# Fitting a helical minibinder to a Campylobacter heavy metal-associated domain

This site on a heavy metal-associated domain protein from Campylobacter posed a mixed chemical problem. A binder had to cover exposed leucine, isoleucine and proline side chains while also accommodating histidine, cysteine, backbone polar groups and positive charge.

Target sequence: MRKILFLMLGFTALFADKEVKIYVEKIHCPLCTTIVRKALLQTPGVISAKVSQQSKTATVAAKDDANETAMLEAIAKTGYEGVIVK

Starting minibinder, 93 residues: SAADRMVRAIRRLLERVMREYEGISEREARREARELRRELRRAAPGVSERILARIADKFAGFLVWYYRTGRKMSLEESMERFRRLVAVILAEQ

In silico complex, binder last:
Amino acid sequence: MRKILFLMLGFTALFADKEVKIYVEKIHCPLCTTIVRKALLQTPGVISAKVSQQSKTATVAAKDDANETAMLEAIAKTGYEGVIVK
Amino acid sequence: SAADRMVRAIRRLLERVMREYEGISEREARREARELRRELRRAAPGVSERILARIADKFAGFLVWYYRTGRKMSLEESMERFRRLVAVILAEQ
Repeated sequence: MRKILFLMLGFTALFADKEVKIYVEKIHCPLCTTIVRKALLQTPGVISAKVSQQSKTATVAAKDDANETAMLEAIAKTGYEGVIVK
Repeated sequence: SAADRMVRAIRRLLERVMREYEGISEREARREARELRRELRRAAPGVSERILARIADKFAGFLVWYYRTGRKMSLEESMERFRRLVAVILAEQ
């Protein structure tokens, strides 16, 4: 019991989040944000994604070991082009 | 394919809406989205109602946005977006 509880807590603490911002020049409409968000959510290690039409930027919460190149590739497969920004 | 038939149905309805409406209310957009959902059901009977509803919802939201922002996007550019949307939504299943 106690070991299982500590393992669950320790297991959670081993995962650190990172935030990746991706600029997508061609986000011009509400369908664009949906397409980009869904592509990112299908990428391994992505926890959440918020896409702003106004700033044309996806803000991605991901595991530390999530592959940022894979995120850009996922966007590219939908016909968009993303660039990681600071 | 089911995706191709769905995209053709979206195109047919969108082209008619763009021709017939100079402005659109939310109520009118939802009515057109209900019509689209029926056309999608006929075009792709193997696609779940959940997927059809999601596409129809995005269609309504697109119509409201399109008219509020001055009808600037061409039919072809709009259809490129809907084609990508259909592909992404179907891939979730």

All structures and binding changes came from computational prediction, and none was measured. Each mutant was made from, and compared with, the working design, meaning the best variant up to that point.

## Helices 3 and 4 across the target face

R81F, in binder helix 4, came out behind in the prediction. Arginine had rested against target L31 and C32 and hydrogen-bonded to Y80. Phenylalanine touched these residues and C29 but could not form the bond, suggesting that nonpolar contact was a poor substitute here.

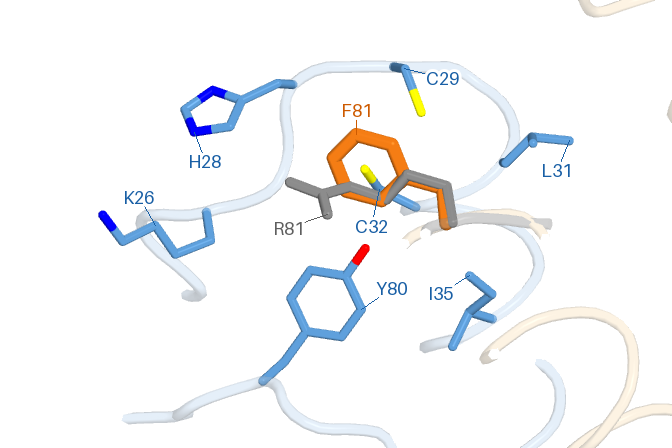
R81F, with the old side chain gray, the new one orange and target residues, including C29, L31, C32 and Y80, blue. The close-ups each come from a single predicted structure, whose polar contacts are dashed; the discussion ignores those that don't recur across predictions.

K58L+R84L left predicted binding about the same and was not kept. In helix 3, L58 lost the lysine's hydrogen bond to target T34 but also removed a positive charge near R37. In helix 4, L84 retained contact with target I35 and T78 while giving up Y80 and the backbone hydrogen bonds to T78 and G79. Gains and losses may have cancelled.

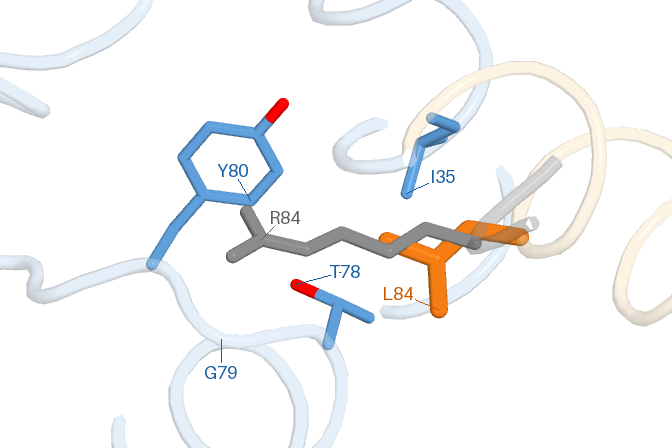
R84L beside target I35, T78, G79 and Y80.

A91T, near the end of helix 4, came out level in silico. Threonine formed a hydrogen bond to target Q42, which alanine had only grazed. Such a bond may do little more than replace bonds to water, and alanine stayed.

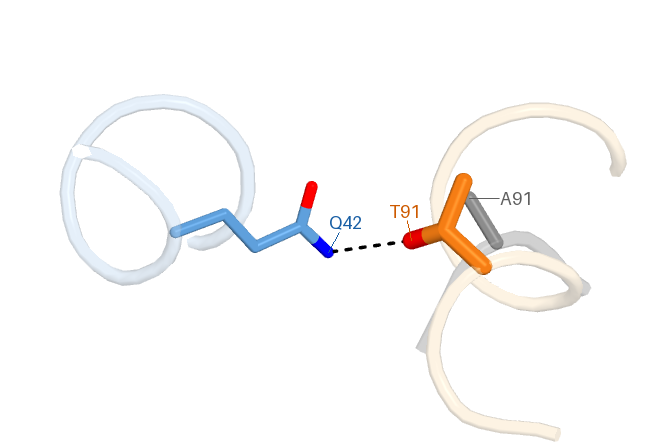
A91T beside target Q42.

R81D was predicted to improve binding and entered the working design. Aspartate kept the hydrogen bond to target Y80, added another to H28 and lay against C29 and L31. Binder M73 also gained contact with target H28, and binder V88 with I35. A short hydrogen-bond acceptor apparently suited the histidine and tyrosine, and may have let its neighbours settle closer.

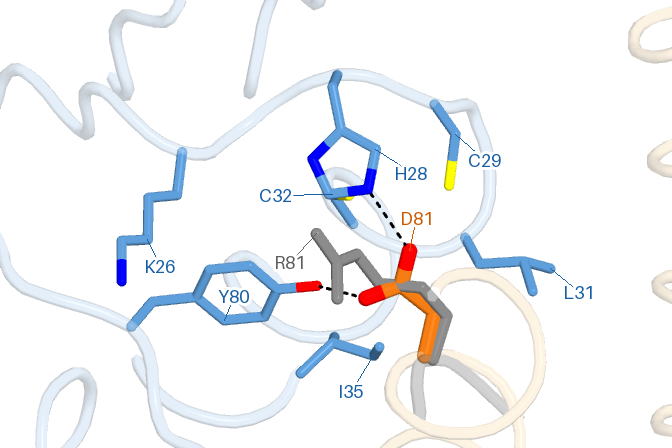
R81D among target H28, C29, L31 and Y80.

I89F outperformed the working design in silico and was carried forward. From helix 4, isoleucine had reached only target K38, whereas the ring extended to T34 as well. Covering the nonpolar parts of these polar side chains plausibly helped in this background.

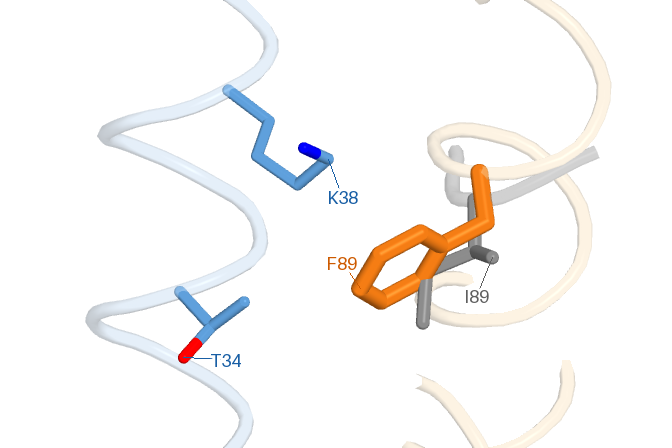
I89F beside target T34 and K38.

K58E+A91R came out ahead in the prediction, and both replacements were kept. Glutamate preserved the contact and hydrogen bond with target T34 while ending the like-charge pairing with R37. Binder R91 merely brushed target Q42 and T78. Relief of repulsion was a reasonable explanation, but neither replacement was tested alone.

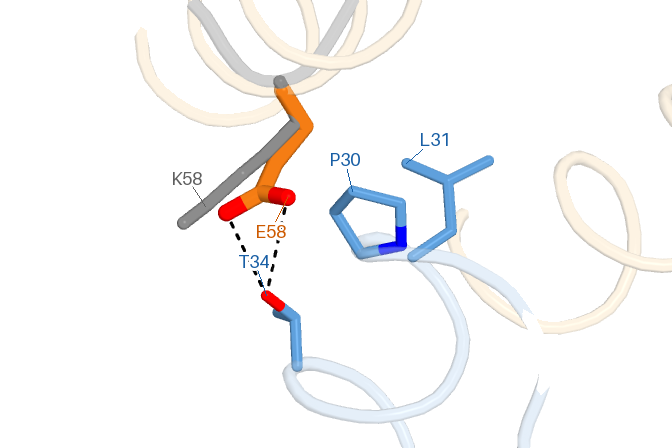
K58E near target P30, L31 and T34.

## A binder loop and the middle of the interface

G23T made no appreciable difference to predicted binding and was set aside. Neither residue at this binder loop position made lasting contact with the target.

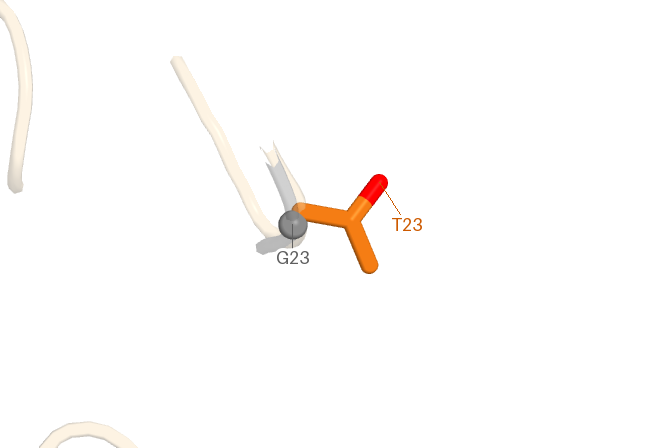
G23T, with no target residue close enough to be drawn.

D81Q+V88A fell far behind in the prediction. Glutamine still hydrogen-bonded to target Y80 but no longer to H28. Alanine, further along helix 4, touched target K38 but lost the valine's contact with I35 and its backbone hydrogen bond to Q42. Binder R84 also lost its close fit against target T78. Either replacement, or both, could have caused the drop.

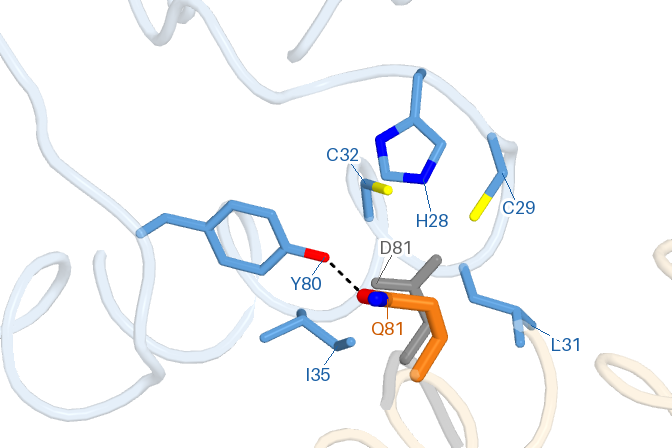
D81Q among target H28, C29, L31 and Y80.

F62E, in helix 3, was predicted to impair binding. Phenylalanine had covered target L31, and glutamate touched both L31 and C29, with a hydrogen bond to the L31 backbone. The surroundings shifted too: binder E58, E77 and R84 gained interactions, while M73, D81 and L85 lost contact with target H28, L31 and T34, respectively. Placing a charge against leucine probably cost more than the new bonds repaid.

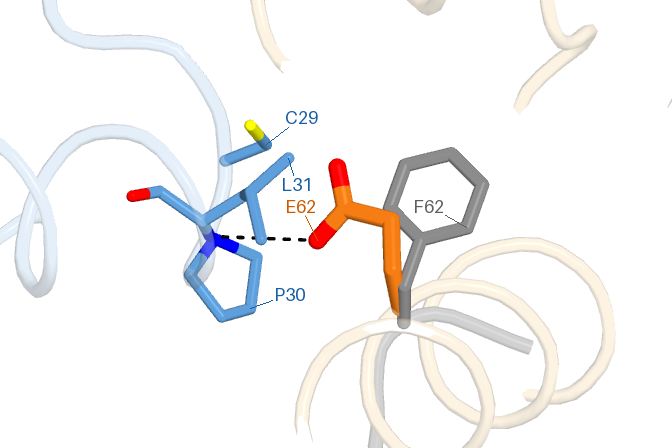
F62E beside target C29, P30 and L31.

## Around the target's histidine and tyrosine loops

R84I underperformed by a wide margin in silico. Arginine had stretched along target I35, T78, G79 and Y80 and hydrogen-bonded to the T78 backbone, whereas isoleucine reached only I35 and T78. Those losses could not fully explain the result, since leucine had made the same reduced contacts in K58L+R84L without a net penalty. Isoleucine's branching near the backbone, the changed background or earlier compensation by K58L might account for the difference.

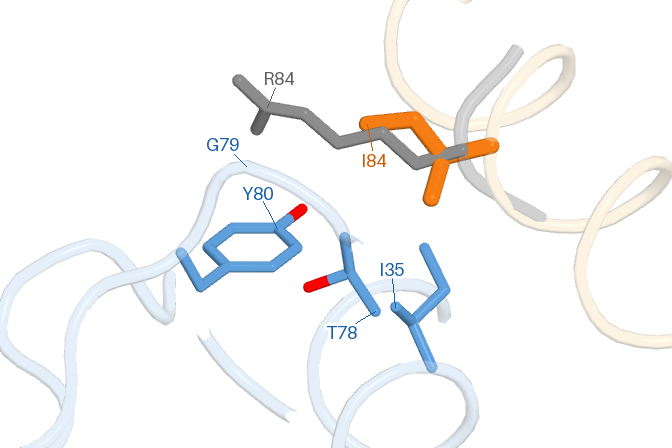
R84I beside target I35, T78, G79 and Y80.

With R54K+M73Y, the design came out behind in the prediction. Lysine in helix 3 left a positive charge near target K38. In a binder loop, tyrosine extended the methionine's contact with target H28 to C29, but binder D81 lost its hydrogen bond to H28. The ring may have disturbed that bond, although its effect was not isolated.

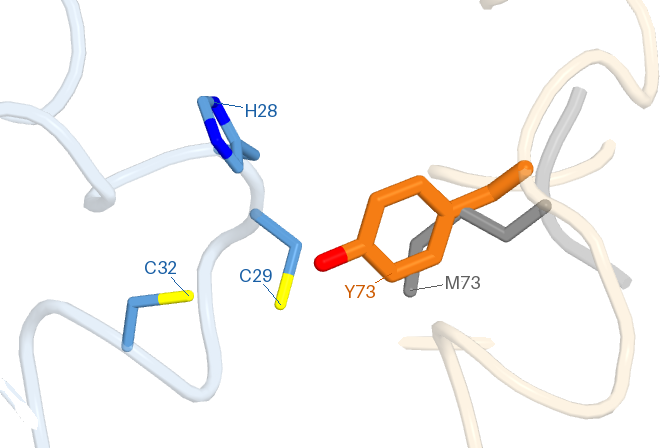
M73Y near target H28, C29 and C32.

W65E, in helix 3, was predicted to impair binding severely. Tryptophan had lain across target C29 and P30, and glutamate retained only P30. Proline rings often sit well against aromatic faces, which a small charged side chain cannot supply.

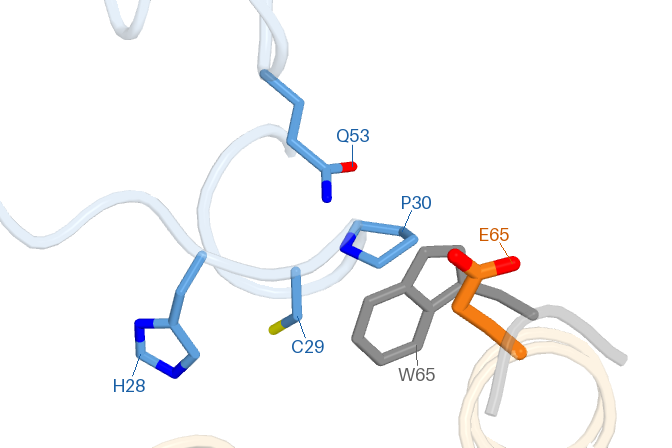
W65E near target H28, C29, P30 and Q53.

W65D likewise came out far behind in the prediction. The shorter acid also kept target P30 and lost C29. Together these mutants suggested a need for broad, largely nonpolar cover, though they could not separate losing the ring from adding a charge.

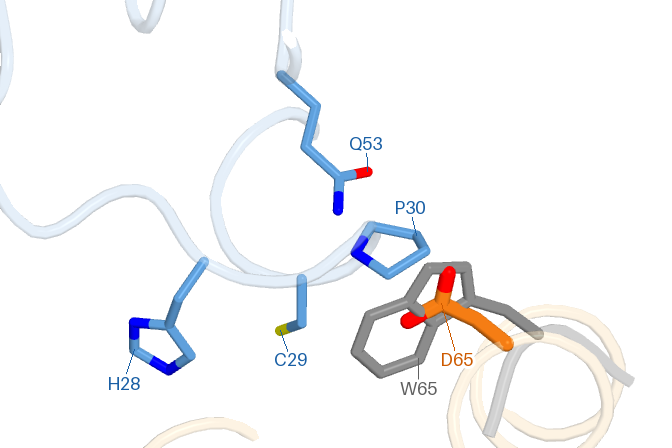
W65D near target H28, C29, P30 and Q53.

D81G+R84K underperformed in silico. Glycine gave up the hydrogen bonds to target H28 and Y80 and only skimmed L31 and I35. Lysine followed the same target surface as arginine but lacked its bond to the T78 backbone. Lost hydrogen bonding was a likely cause, with the share of each position unresolved.

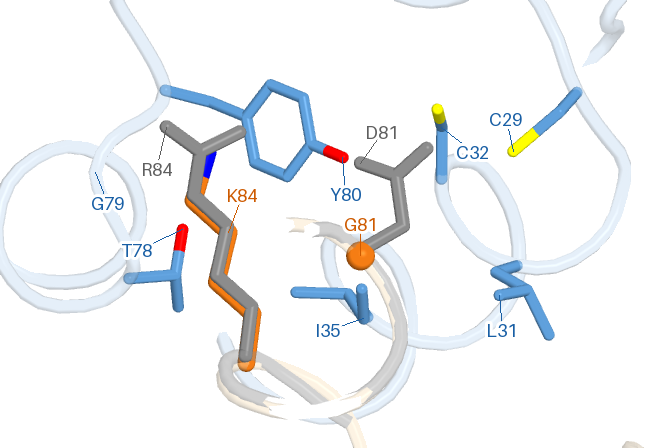
D81G+R84K near target L31, I35, T78, G79 and Y80.

## Along the target helix bearing K38

R54D came out ahead in the prediction and joined the working design. Arginine had held a positive charge close to target K38, while aspartate made no persistent contact at all. The gain probably came from removing repulsion, which the earlier lysine replacement had left in place.

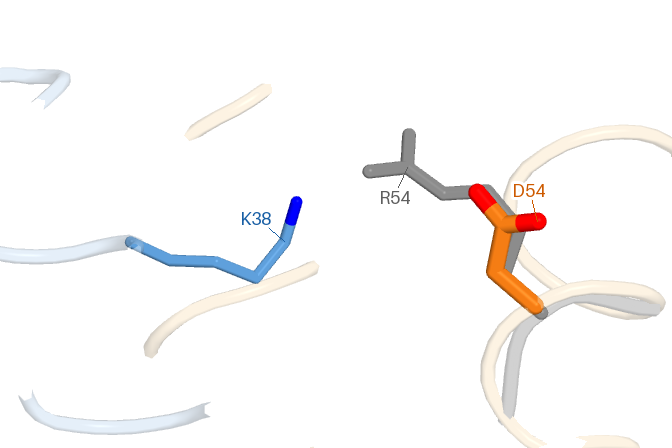
R54D near target K38.

For L85F, in helix 4, the prediction was impaired binding. Leucine had fitted against target T34 and I35. Phenylalanine added L31, but binder R84 lost its contact with I35, suggesting that the larger ring crowded a neighbour. Leucine was retained.

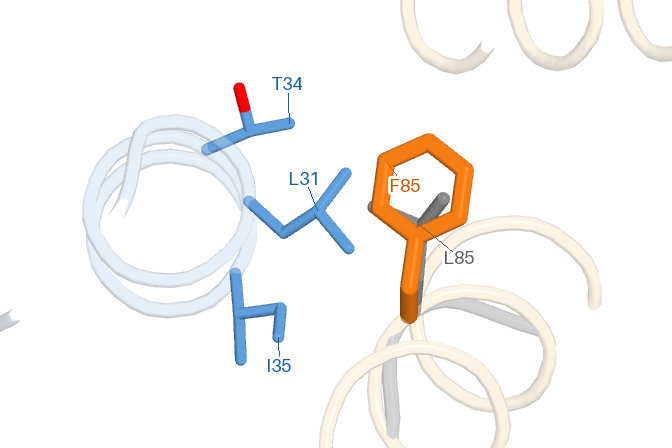
L85F beside target L31, T34 and I35.

F89I, a return to the starting residue, ran about even in silico, so phenylalanine stayed. Isoleucine kept target K38 and lost T34. The contacts did not explain why the ring's earlier advantage had faded, though replacements made since then at binder positions 54, 58 and 91 may have reduced its importance.

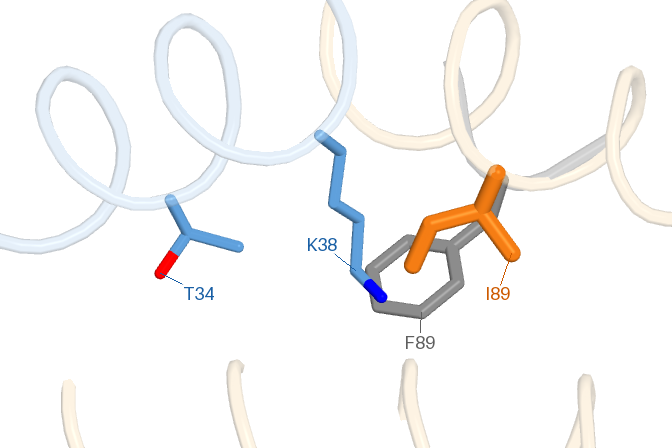
F89I beside target T34 and K38.

## The whole interface

The best design overall carried R54D+K58E+R81D+I89F+A91R. It came out far ahead of the start in the prediction, with a confidently modelled interface.

Final sequence: SAADRMVRAIRRLLERVMREYEGISEREARREARELRRELRRAAPGVSERILADIADEFAGFLVWYYRTGRKMSLEESMEDFRRLVAVFLREQ

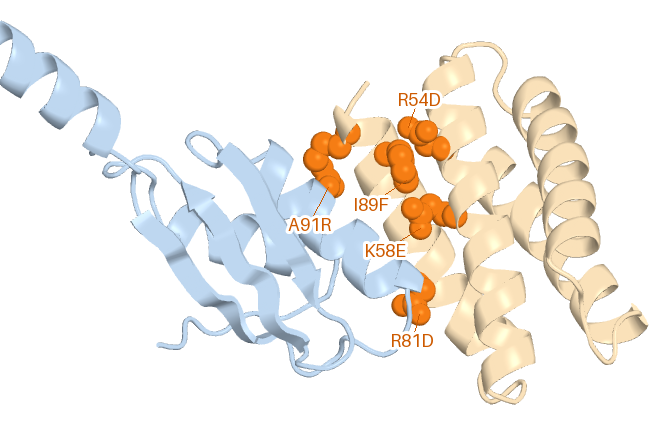
The final complex, with the target pale blue, the binder pale orange and side chains that differ from the start as orange spheres.

The predictions favored a binder that combined nonpolar cover with well-placed hydrogen bonds. At binder position 81 they preferred a short acid bridging target H28 and Y80, and at 84 an arginine reaching the T78 backbone. Aromatic W65 and F62 covered target C29, P30 and L31, while the moderately sized L85 and V88 lay along the helix bearing I35. Position 89 ultimately accepted either phenylalanine or isoleucine.

Near target R37 and K38, the predictions favored acidic over basic side chains at binder position 54 and, less certainly, 58. They disfavored acids at 62 and 65, isoleucine at 84, phenylalanine at 81 or 85, and combinations that broke the hydrogen bond from position 81 to target H28.